Designing a small helical binder for a GNAT family N-acetyltransferase

The surface that the binder covers is made of two short stretches of helix, part of a beta sheet and the neighbouring loops. It mixes small and nonpolar side chains with scattered charges. The target is a GNAT family N-acetyltransferase from Actinomycetes, possibly a single domain of it, and the binder is a 77-residue miniprotein that faces it with its third and fourth helices. All structures and effects on binding here are computed, reflecting a model's judgement of the interface rather than any measurement.

Target sequence: MKITVRAAVEADLVGLLALYGELNPEDAPLPRASAEAVWAAISGQQGRTVLVAEADGIVAGTADCVLMPNLTRGGRAILFVENVVVAGCFQRRGVGRQLMEAAVRLGESAGCYKVQLLAADDEYVHSFYRACGFEALAQGFRRYVE

Starting binder sequence: MSLEERLFEGLSEEERRAYREALRWFKENKPEVYEIYLDKVEVYREKKRRGMKLEVLVRMFRFFMEHLKSVYEEARA

Computed backbone of the complex, before any changes:
């Protein structure tokens, strides 16, 4: 199985919605028109890259990357990664690792000093990110808002 | 009745027809994609065994099949 990681285009939206449904299966589906409006906003956002892993024409996984310009650390930016999803049928086939490698290369090419994410409090998830070269160096804090 | 058949029963007649057309095409022309479909159904079987409700699985299945259908339509265009 050949896996290709690339930046998403609008045609990937159907596949992305399928993946996000696996990430948050209890969420109400986003109507197509709403999804298209959100995609237009994403497409207009500088420093935003939605990565997709494609296998045989199928969107198998995704990672959502945001470049944050930064005034510390000599002016070097930070790449934030969110919404990492690998479809269950593609898990344990290197899709997740290839996505994270692509995210790291993206951060490197943009002059970032780090690539950063928050991982679910789950040892399997932690082991995955450690295998991808990430370290658990700080505690994540979250406050849900209305 | 198999989980696969129960998933299809949760769809409209139009959806069932369109998705089965795409699957027949993949089985004949892109068996590697058809194997992905089979693997996906197996993942859903495991999720059902672990307590996920059928209606949630049907919703997820519909999204996945829309993706396969879009790939099929692109390939035959």
């Amino acid at each position: 199985m050949k896996i290709t990681v690339r930046a998403a285009v609008e045609a990937d939206l159907v596949g992305l919605l399928a993946l996000y449904g696996e990430l948050n299966p209890e969420d109400a589906p986003l109507p197509r028109a709403s999804a298209e409006a959100v995609w237009a906003a994403i497409s207009g956002q500088q420093g935003r890259t939605v990565l997709v892993a494609e296998a045989d024409g199928i969107v198998a996984g995704t990672a959502d990357c945001v470049l944050m310009p930064n005034l510390t650390r000599g002016g070097r930016a930070i790449l934030f990664v969110e919404n990492v999803v690998v479809a269950g049928c593609f898990q344990r086939r290197g899709v997740g690792r290839q996505l994270m490698e692509a995210a790291v290369r993206l951060g490197e090419s943009a002059g970032c000093y780090k690539v950063q994410l928050l991982a679910a409090d789950d040892e399997y998830v932690h082991s995955f990110y450690r295998a991808c070269g990430f370290e658990a160096l700080a505690q994540g804090f979250r406050r849900y808002v209305e | 009745m198999s989980l696969e058949e129960r998933l299809f029963e949760g769809l409209s007649e139009e959806e069932r027809r369109a998705y089965r057309e795409a699957l027949r095409w993949f089985k004949e022309n892109k068996p590697e994609v058809y194997e992905i479909y089979l693997d996906k159904v197996e993942v859903y079987r495991e999720k059902k065994r672990r307590g996920m409700k059928l209606e949630v699985l049907v919703r997820m299945f519909r999204f996945f099949m829309e993706h396969l259908k879009s790939v099929y339509e692109e390939a035959r265009a």

Each step makes one or more swaps in the parent, the best binder so far, and is compared with it.

Problem: What does Val33Phe, in the binder's third helix, do to the starting design?

Solution: Computed binding goes down sharply. Val33 rests against the target's Ile58, but with phenylalanine the model cannot place the binder reliably. A large ring may not fit where a compact branched side chain does. The parent stays.

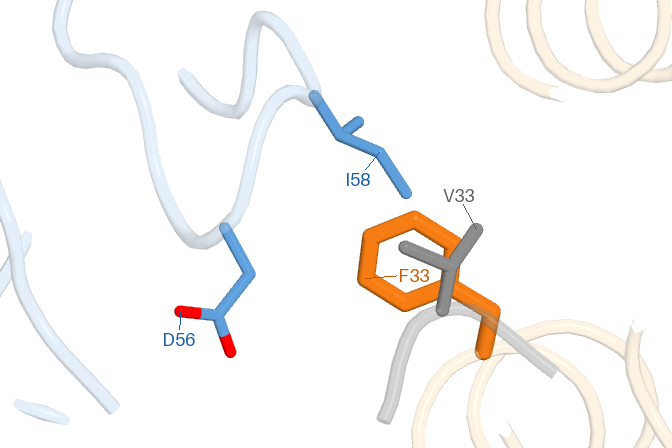
Val33Phe near the target's Asp56 and Ile58, with the old side chain gray, the new one orange and target residues blue. Dashes in these pictures mark polar contacts in a single prediction; the text goes by what most predictions agree on, which may be fewer bonds.

Problem: How does the binder fare with Ile36Leu in the third helix and His67Leu in the fourth?

Solution: It comes out far behind in the prediction, and both swaps are dropped. Ile36 touches the target's Met1 and Phe90. His67 lies against the target's Gly15, Ile58 and Val59 and hydrogen bonds to the Val59 backbone, which a leucine side chain cannot do. With no dependable pose for the variant, either swap could be responsible.

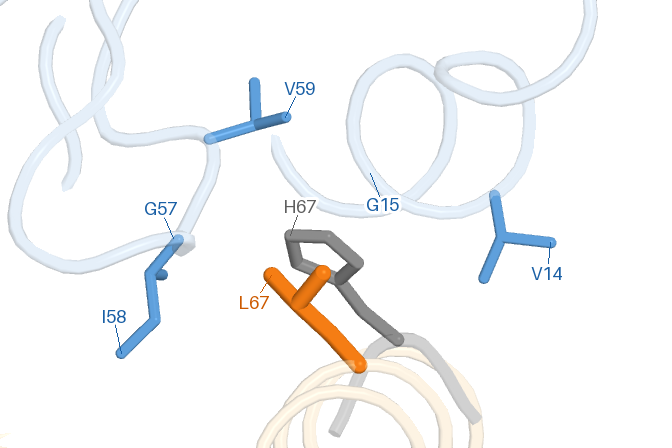
His67Leu beside the target's Gly15, Ile58 and Val59.

Problem: What follows from Lys40Trp in the third helix, together with Met52Gln in the loop after it?

Solution: The modelled interaction gets much weaker, so the parent stands. Lys40 forms a salt bridge with the target's Glu22 and leans on its Cys89, while Met52 touches its Pro25. The variant's placement is uncertain. Tryptophan may be too bulky, or glutamine too polar a partner for the proline ring.

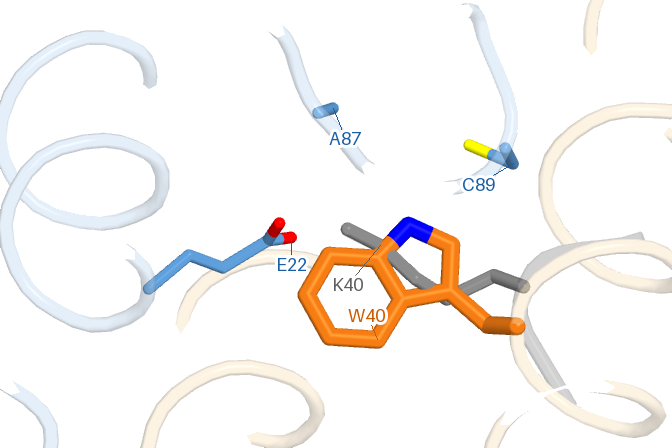
Lys40Trp near the target's Glu22 and Cys89, with the variant laid onto the parent's pose.

Problem: Lys40Pro is paired with Arg59Leu in the fourth helix. What is the result?

Solution: The pair is predicted to diminish binding greatly and is discarded. Arg59 hydrogen bonds to the backbone of the target's Pro25 and lies against its Pro29. Leucine cannot supply that bond, and proline tends to distort a helix. Either could explain why no trustworthy arrangement emerges.

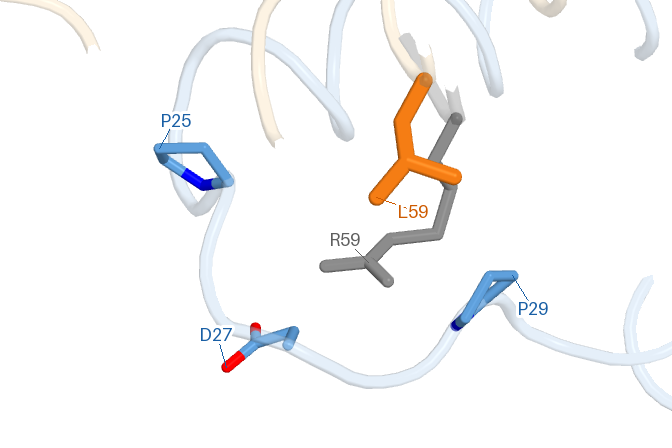
Arg59Leu near the target's Pro25, Asp27 and Pro29, with the variant laid onto the parent's pose.

Problem: What does His67Gln do on its own?

Solution: It underperforms in silico, and histidine stays. Glutamine can form hydrogen bonds, yet the model is unsure where this variant sits. The flat histidine ring may be better shaped to cover the target's Gly15 and Ile58 while reaching the Val59 backbone.

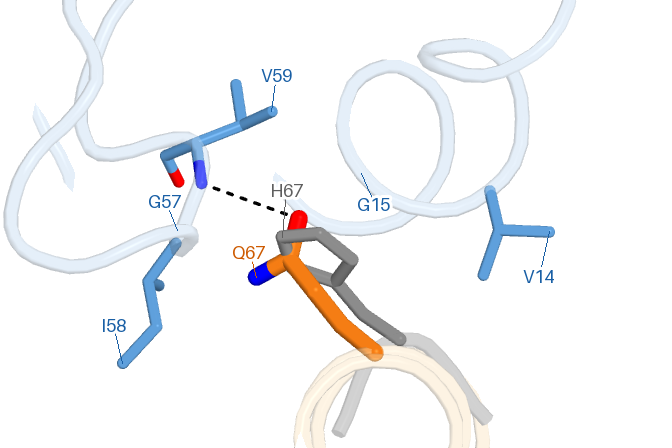
His67Gln near the target's Gly15, Ile58 and Val59.

Problem: How do the neighbouring swaps His67Met and Leu68Phe compare with the parent?

Solution: They come out well behind in the prediction and are not kept. Both original residues touch the target's Ile58. Methionine gives up histidine's hydrogen bonding and phenylalanine adds bulk next door, but without a reliable pose their effects cannot be separated.

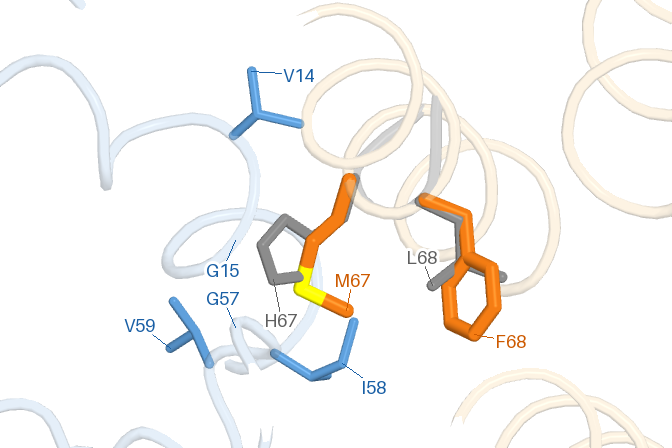
His67Met and Leu68Phe near the target's Gly57, Ile58 and Val59.

Problem: What happens with Asp39Glu and Lys40Pro, side by side in the third helix?

Solution: Computed binding drops steeply, leaving the parent in place. Asp39 and Lys40 form salt bridges with the target's Arg93 and Glu22, respectively, and the variant has no well-defined placement. Glutamate keeps the negative charge, so the helix-breaking proline is the likelier cause, though neither swap is tested alone.

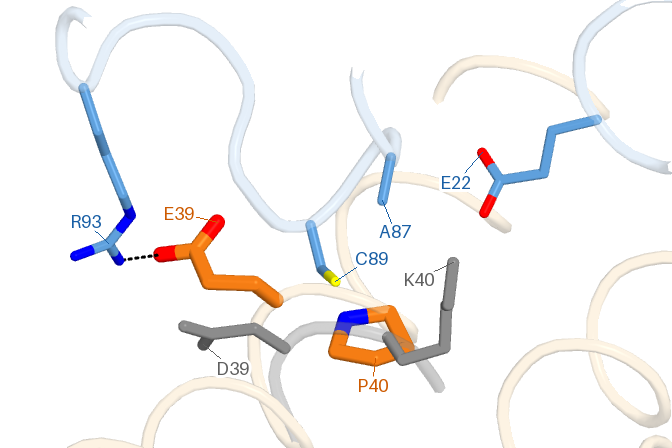
Asp39Glu and Lys40Pro near the target's Glu22, Cys89 and Arg93.

Problem: What is the effect of His67Val alone?

Solution: The modelled interaction gets far weaker, a larger loss than with glutamine, and the pose is again uncertain. Valine is short and nonpolar, so it probably neither spans the target surface from Gly15 to Ile58 nor replaces the hydrogen bond to Val59. Histidine is retained.

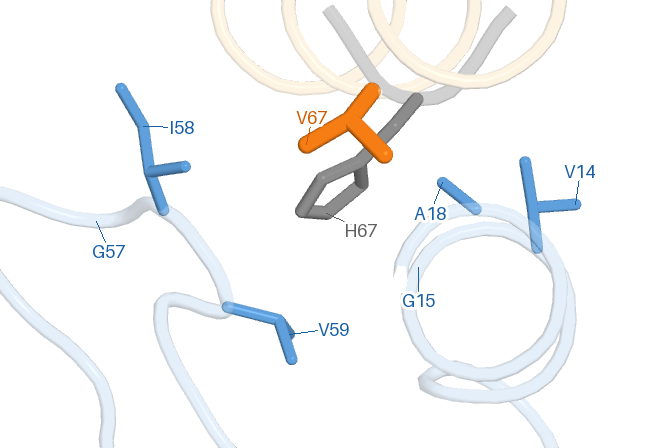
His67Val beside the target's Gly15, Ile58 and Val59.

Problem: How does Glu32Leu, early in the third helix, change the prediction?

Solution: The swap is predicted to diminish binding, so it is set aside. Glu32 touches the target's Asp56, and removing a like charge might seem helpful. The variant cannot be placed with confidence, however. A nonpolar side chain may be a poor neighbour for that aspartate.

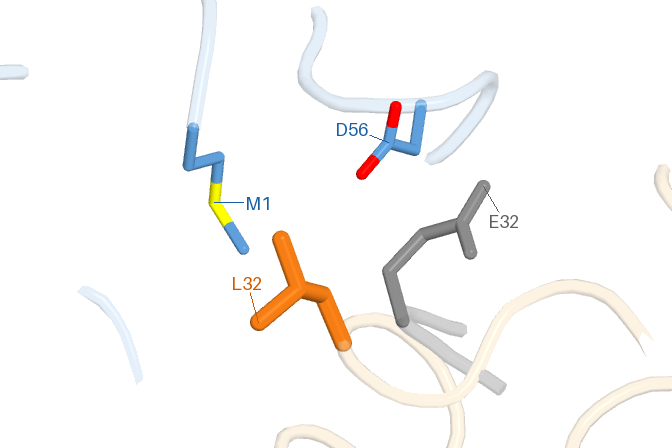
Glu32Leu near the target's Met1 and Asp56.

Problem: What comes of combining Lys40Arg with His67Phe?

Solution: The variant underperforms in silico, and the parent carries on. Arginine keeps the charge that pairs with the target's Glu22, while phenylalanine keeps a ring but cannot hydrogen bond to its Val59. Earlier results cast suspicion on position 67, although no dependable pose is available to confirm this.

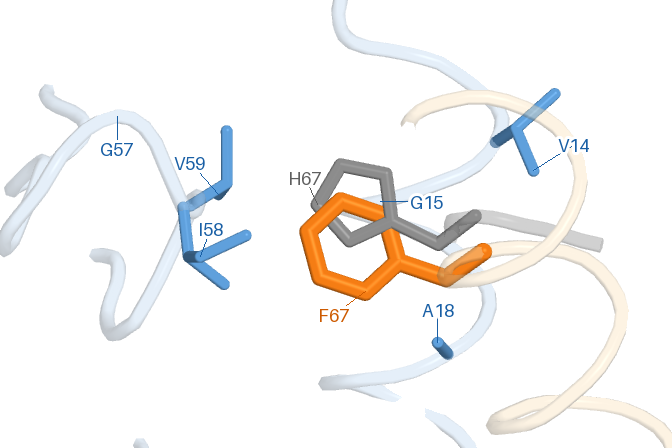
His67Phe near the target's Gly15, Ala18, Ile58 and Val59.

Problem: What does Phe63Leu, in the middle of the fourth helix, do?

Solution: Computed binding goes up sharply, and this variant becomes the parent. Phe63 touches the target's Leu17, Ala18 and Pro29, whereas Leu63 touches only Ala18. The binder's Val33 also loses contact with the target's Ile58. These losses do not explain the gain, but a smaller side chain may let the helix seat more comfortably.

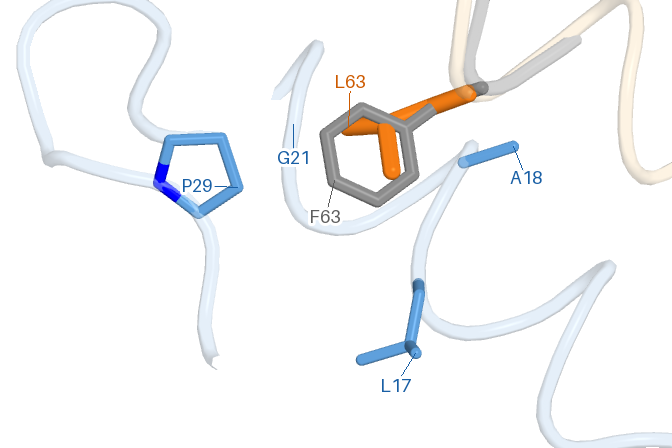
Phe63Leu near the target's Leu17, Ala18, Gly21 and Pro29.

Problem: How does this parent respond to Arg59Ala and Phe64Leu, both in the fourth helix?

Solution: The modelled interaction gets much weaker, and neither swap is kept. Position 59 touches the target's Pro29 before and after, and position 64 only grazes its Ala18 either way. Elsewhere some contacts form, but the binder's Val43, Val56 and Met60 lose the target's Cys89, Pro25 and Glu22, respectively. Trimming two large side chains may shift how the helices sit.

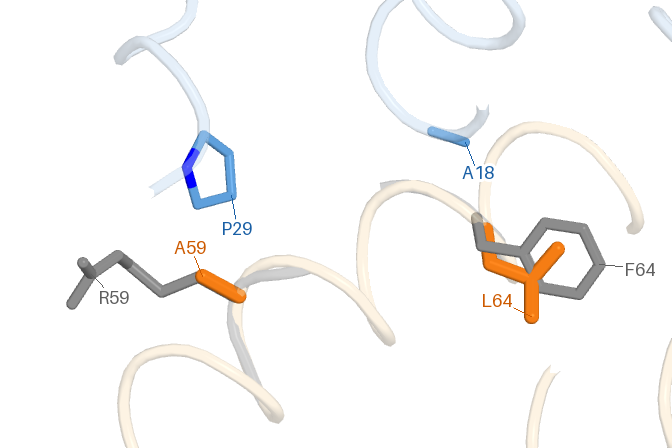
Arg59Ala and Phe64Leu near the target's Ala18 and Pro29, with the parent laid onto the variant's pose.

Problem: What is the outcome of Lys40Val with Lys48Ala, both in the third helix?

Solution: The pair comes out ahead in the prediction and is carried forward. Val40 still touches the target's Cys89, though the salt bridge to its Glu22 is gone. Position 48 has no lasting target contact in either form. The binder's Val33 and Ile36 gain contact with the target's Ile58 as Val71 loses it. The salt bridge appears dispensable, but the credit cannot be divided between the swaps.

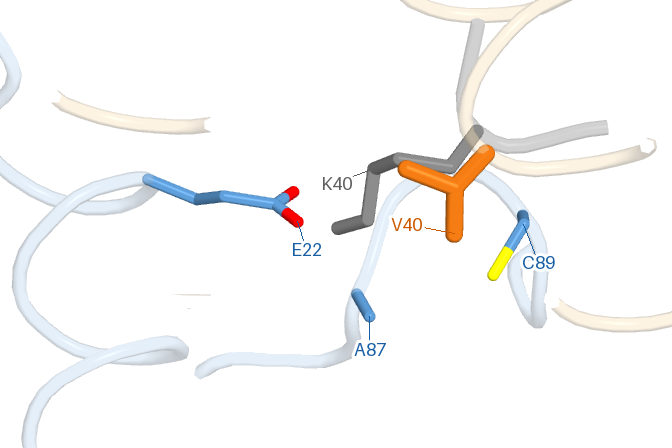
Lys40Val near the target's Glu22, Ala87 and Cys89.

Problem: What do Met1Pro, at the binder's N-terminus, and Val40Met do together?

Solution: They are predicted to boost binding, and both enter the parent. The binder's first residue makes no consistent target contact, while Met40, like valine, meets the target's Cys89. The binder's Ile36 and Asp39 now reach Cys89 too, as Val43 leaves it, and Met60 gains the target's Pro25. Flexible methionine may help the helix settle around the cysteine, though the proline could also contribute.

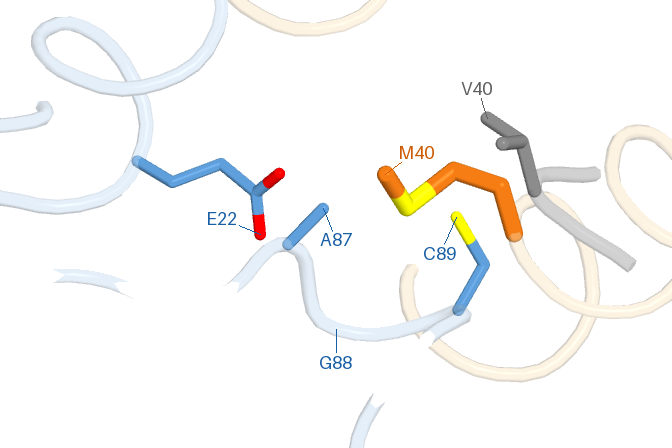
Val40Met near the target's Glu22, Gly88 and Cys89.

Problem: How does Val43Ile in the third helix fare alongside His67Phe?

Solution: The variant badly underperforms in silico and is dropped. Ile43 keeps valine's contact with the target's Gly88. Phe67 covers the target's Val14, Gly15, Ile58 and Val59 as histidine does, but the backbone hydrogen bond disappears. The binder's Ile36, Asp39 and Phe64 also lose the target's Cys89, while Met40 gains its Glu22. The missing bond is a plausible cause, although isoleucine's extra bulk may matter too.

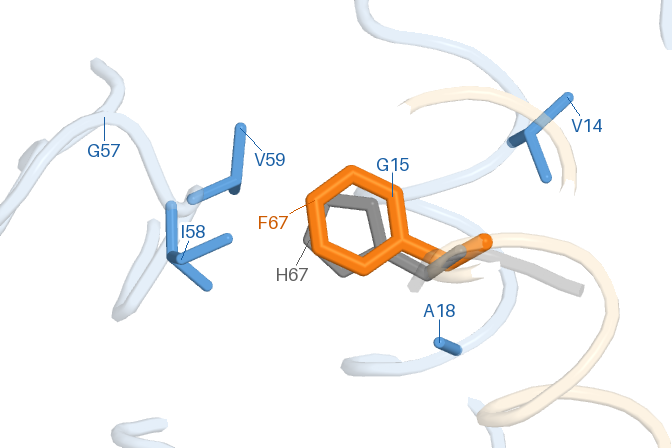
His67Phe beside the target's Val14, Gly15, Ile58 and Val59.

Problem: What happens when Met40Phe joins Met60Leu in the fourth helix?

Solution: Computed binding goes down, so both methionines stay. Phe40 still meets the target's Cys89, but Leu60 touches its Gly21 in place of Glu22 and Pro25. The binder's Ile36, Met52 and Val71 lose the target's Cys89, Pro25 and Gly57, respectively. A rigid ring or a shorter branched chain may follow this surface less well than methionine.

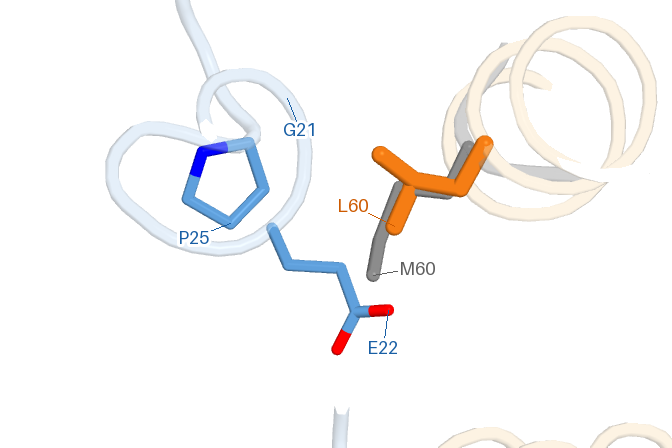
Met60Leu near the target's Gly21, Glu22 and Pro25.

Problem: What does the charge reversal Glu32Lys do?

Solution: Computed binding stays about level, and the parent is retained. The like-charge pairing with the target's Asp56 is gone, but Lys32 only brushes that residue and forms no salt bridge. The binder's Val71 also loses the target's Gly57. Given the leucine result, polarity may matter more here than the sign of the charge.

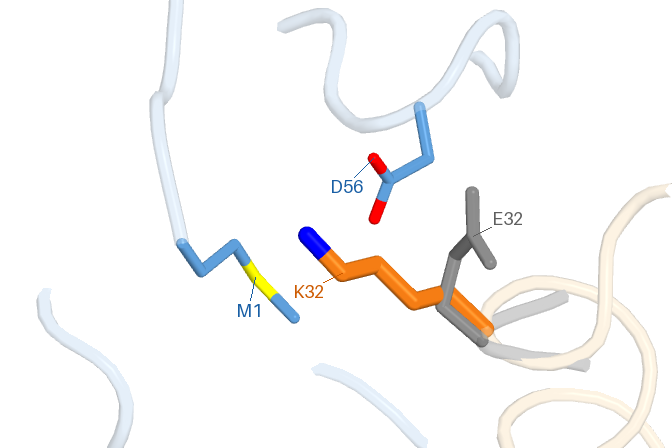
Glu32Lys near the target's Met1 and Asp56.

The best design overall differs from the start by Met1Pro, Lys40Met, Lys48Ala and Phe63Leu. It comes out far ahead of the start in the prediction, and its interface is modelled with confidence.

Final binder sequence: PSLEERLFEGLSEEERRAYREALRWFKENKPEVYEIYLDMVEVYREKARRGMKLEVLVRMFRLFMEHLKSVYEEARA

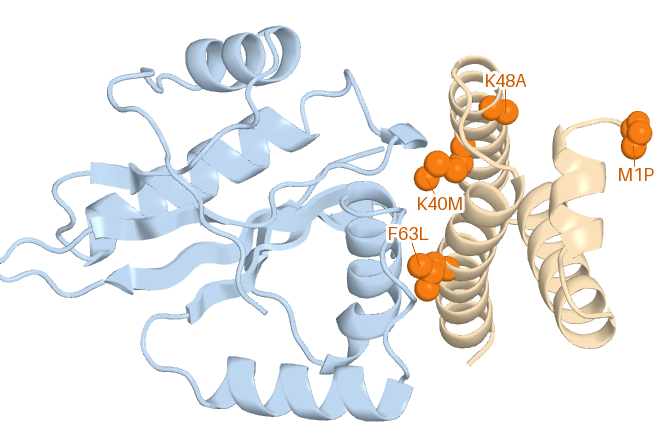
The final complex, with the target pale blue, the binder pale orange and the side chains that differ from the start as orange spheres.

For this target, the predictions favor nonpolar side chains of moderate size, supported by well-placed polar ones. The clearest lessons from single swaps are leucine over phenylalanine at binder position 63, facing the target's Ala18, and histidine at 67, hydrogen bonded to the backbone of its Val59. Around the target's Ile58, the model places the binder's Val33, Ile36, Leu68 and Val71. Around its Gly88 and Cys89 lie the binder's Ile36, Met40, Val43 and Phe64, with Asp39 pairing with the target's Arg93. The binder's Met52, Val56 and Met60 cover the target's Pro25, and Arg59 hydrogen bonds to that proline's backbone. Many of these residues are never changed alone, so their individual importance is less certain.

The predictions also favor a polar residue of either charge at binder position 32, and they do not require a salt bridge from position 40. They argue against replacing His67, against phenylalanine at 33 and against leucine at 32. On the weaker evidence of paired swaps, they also discourage proline or large rings at 40 and the shortening of Arg59 or Met60.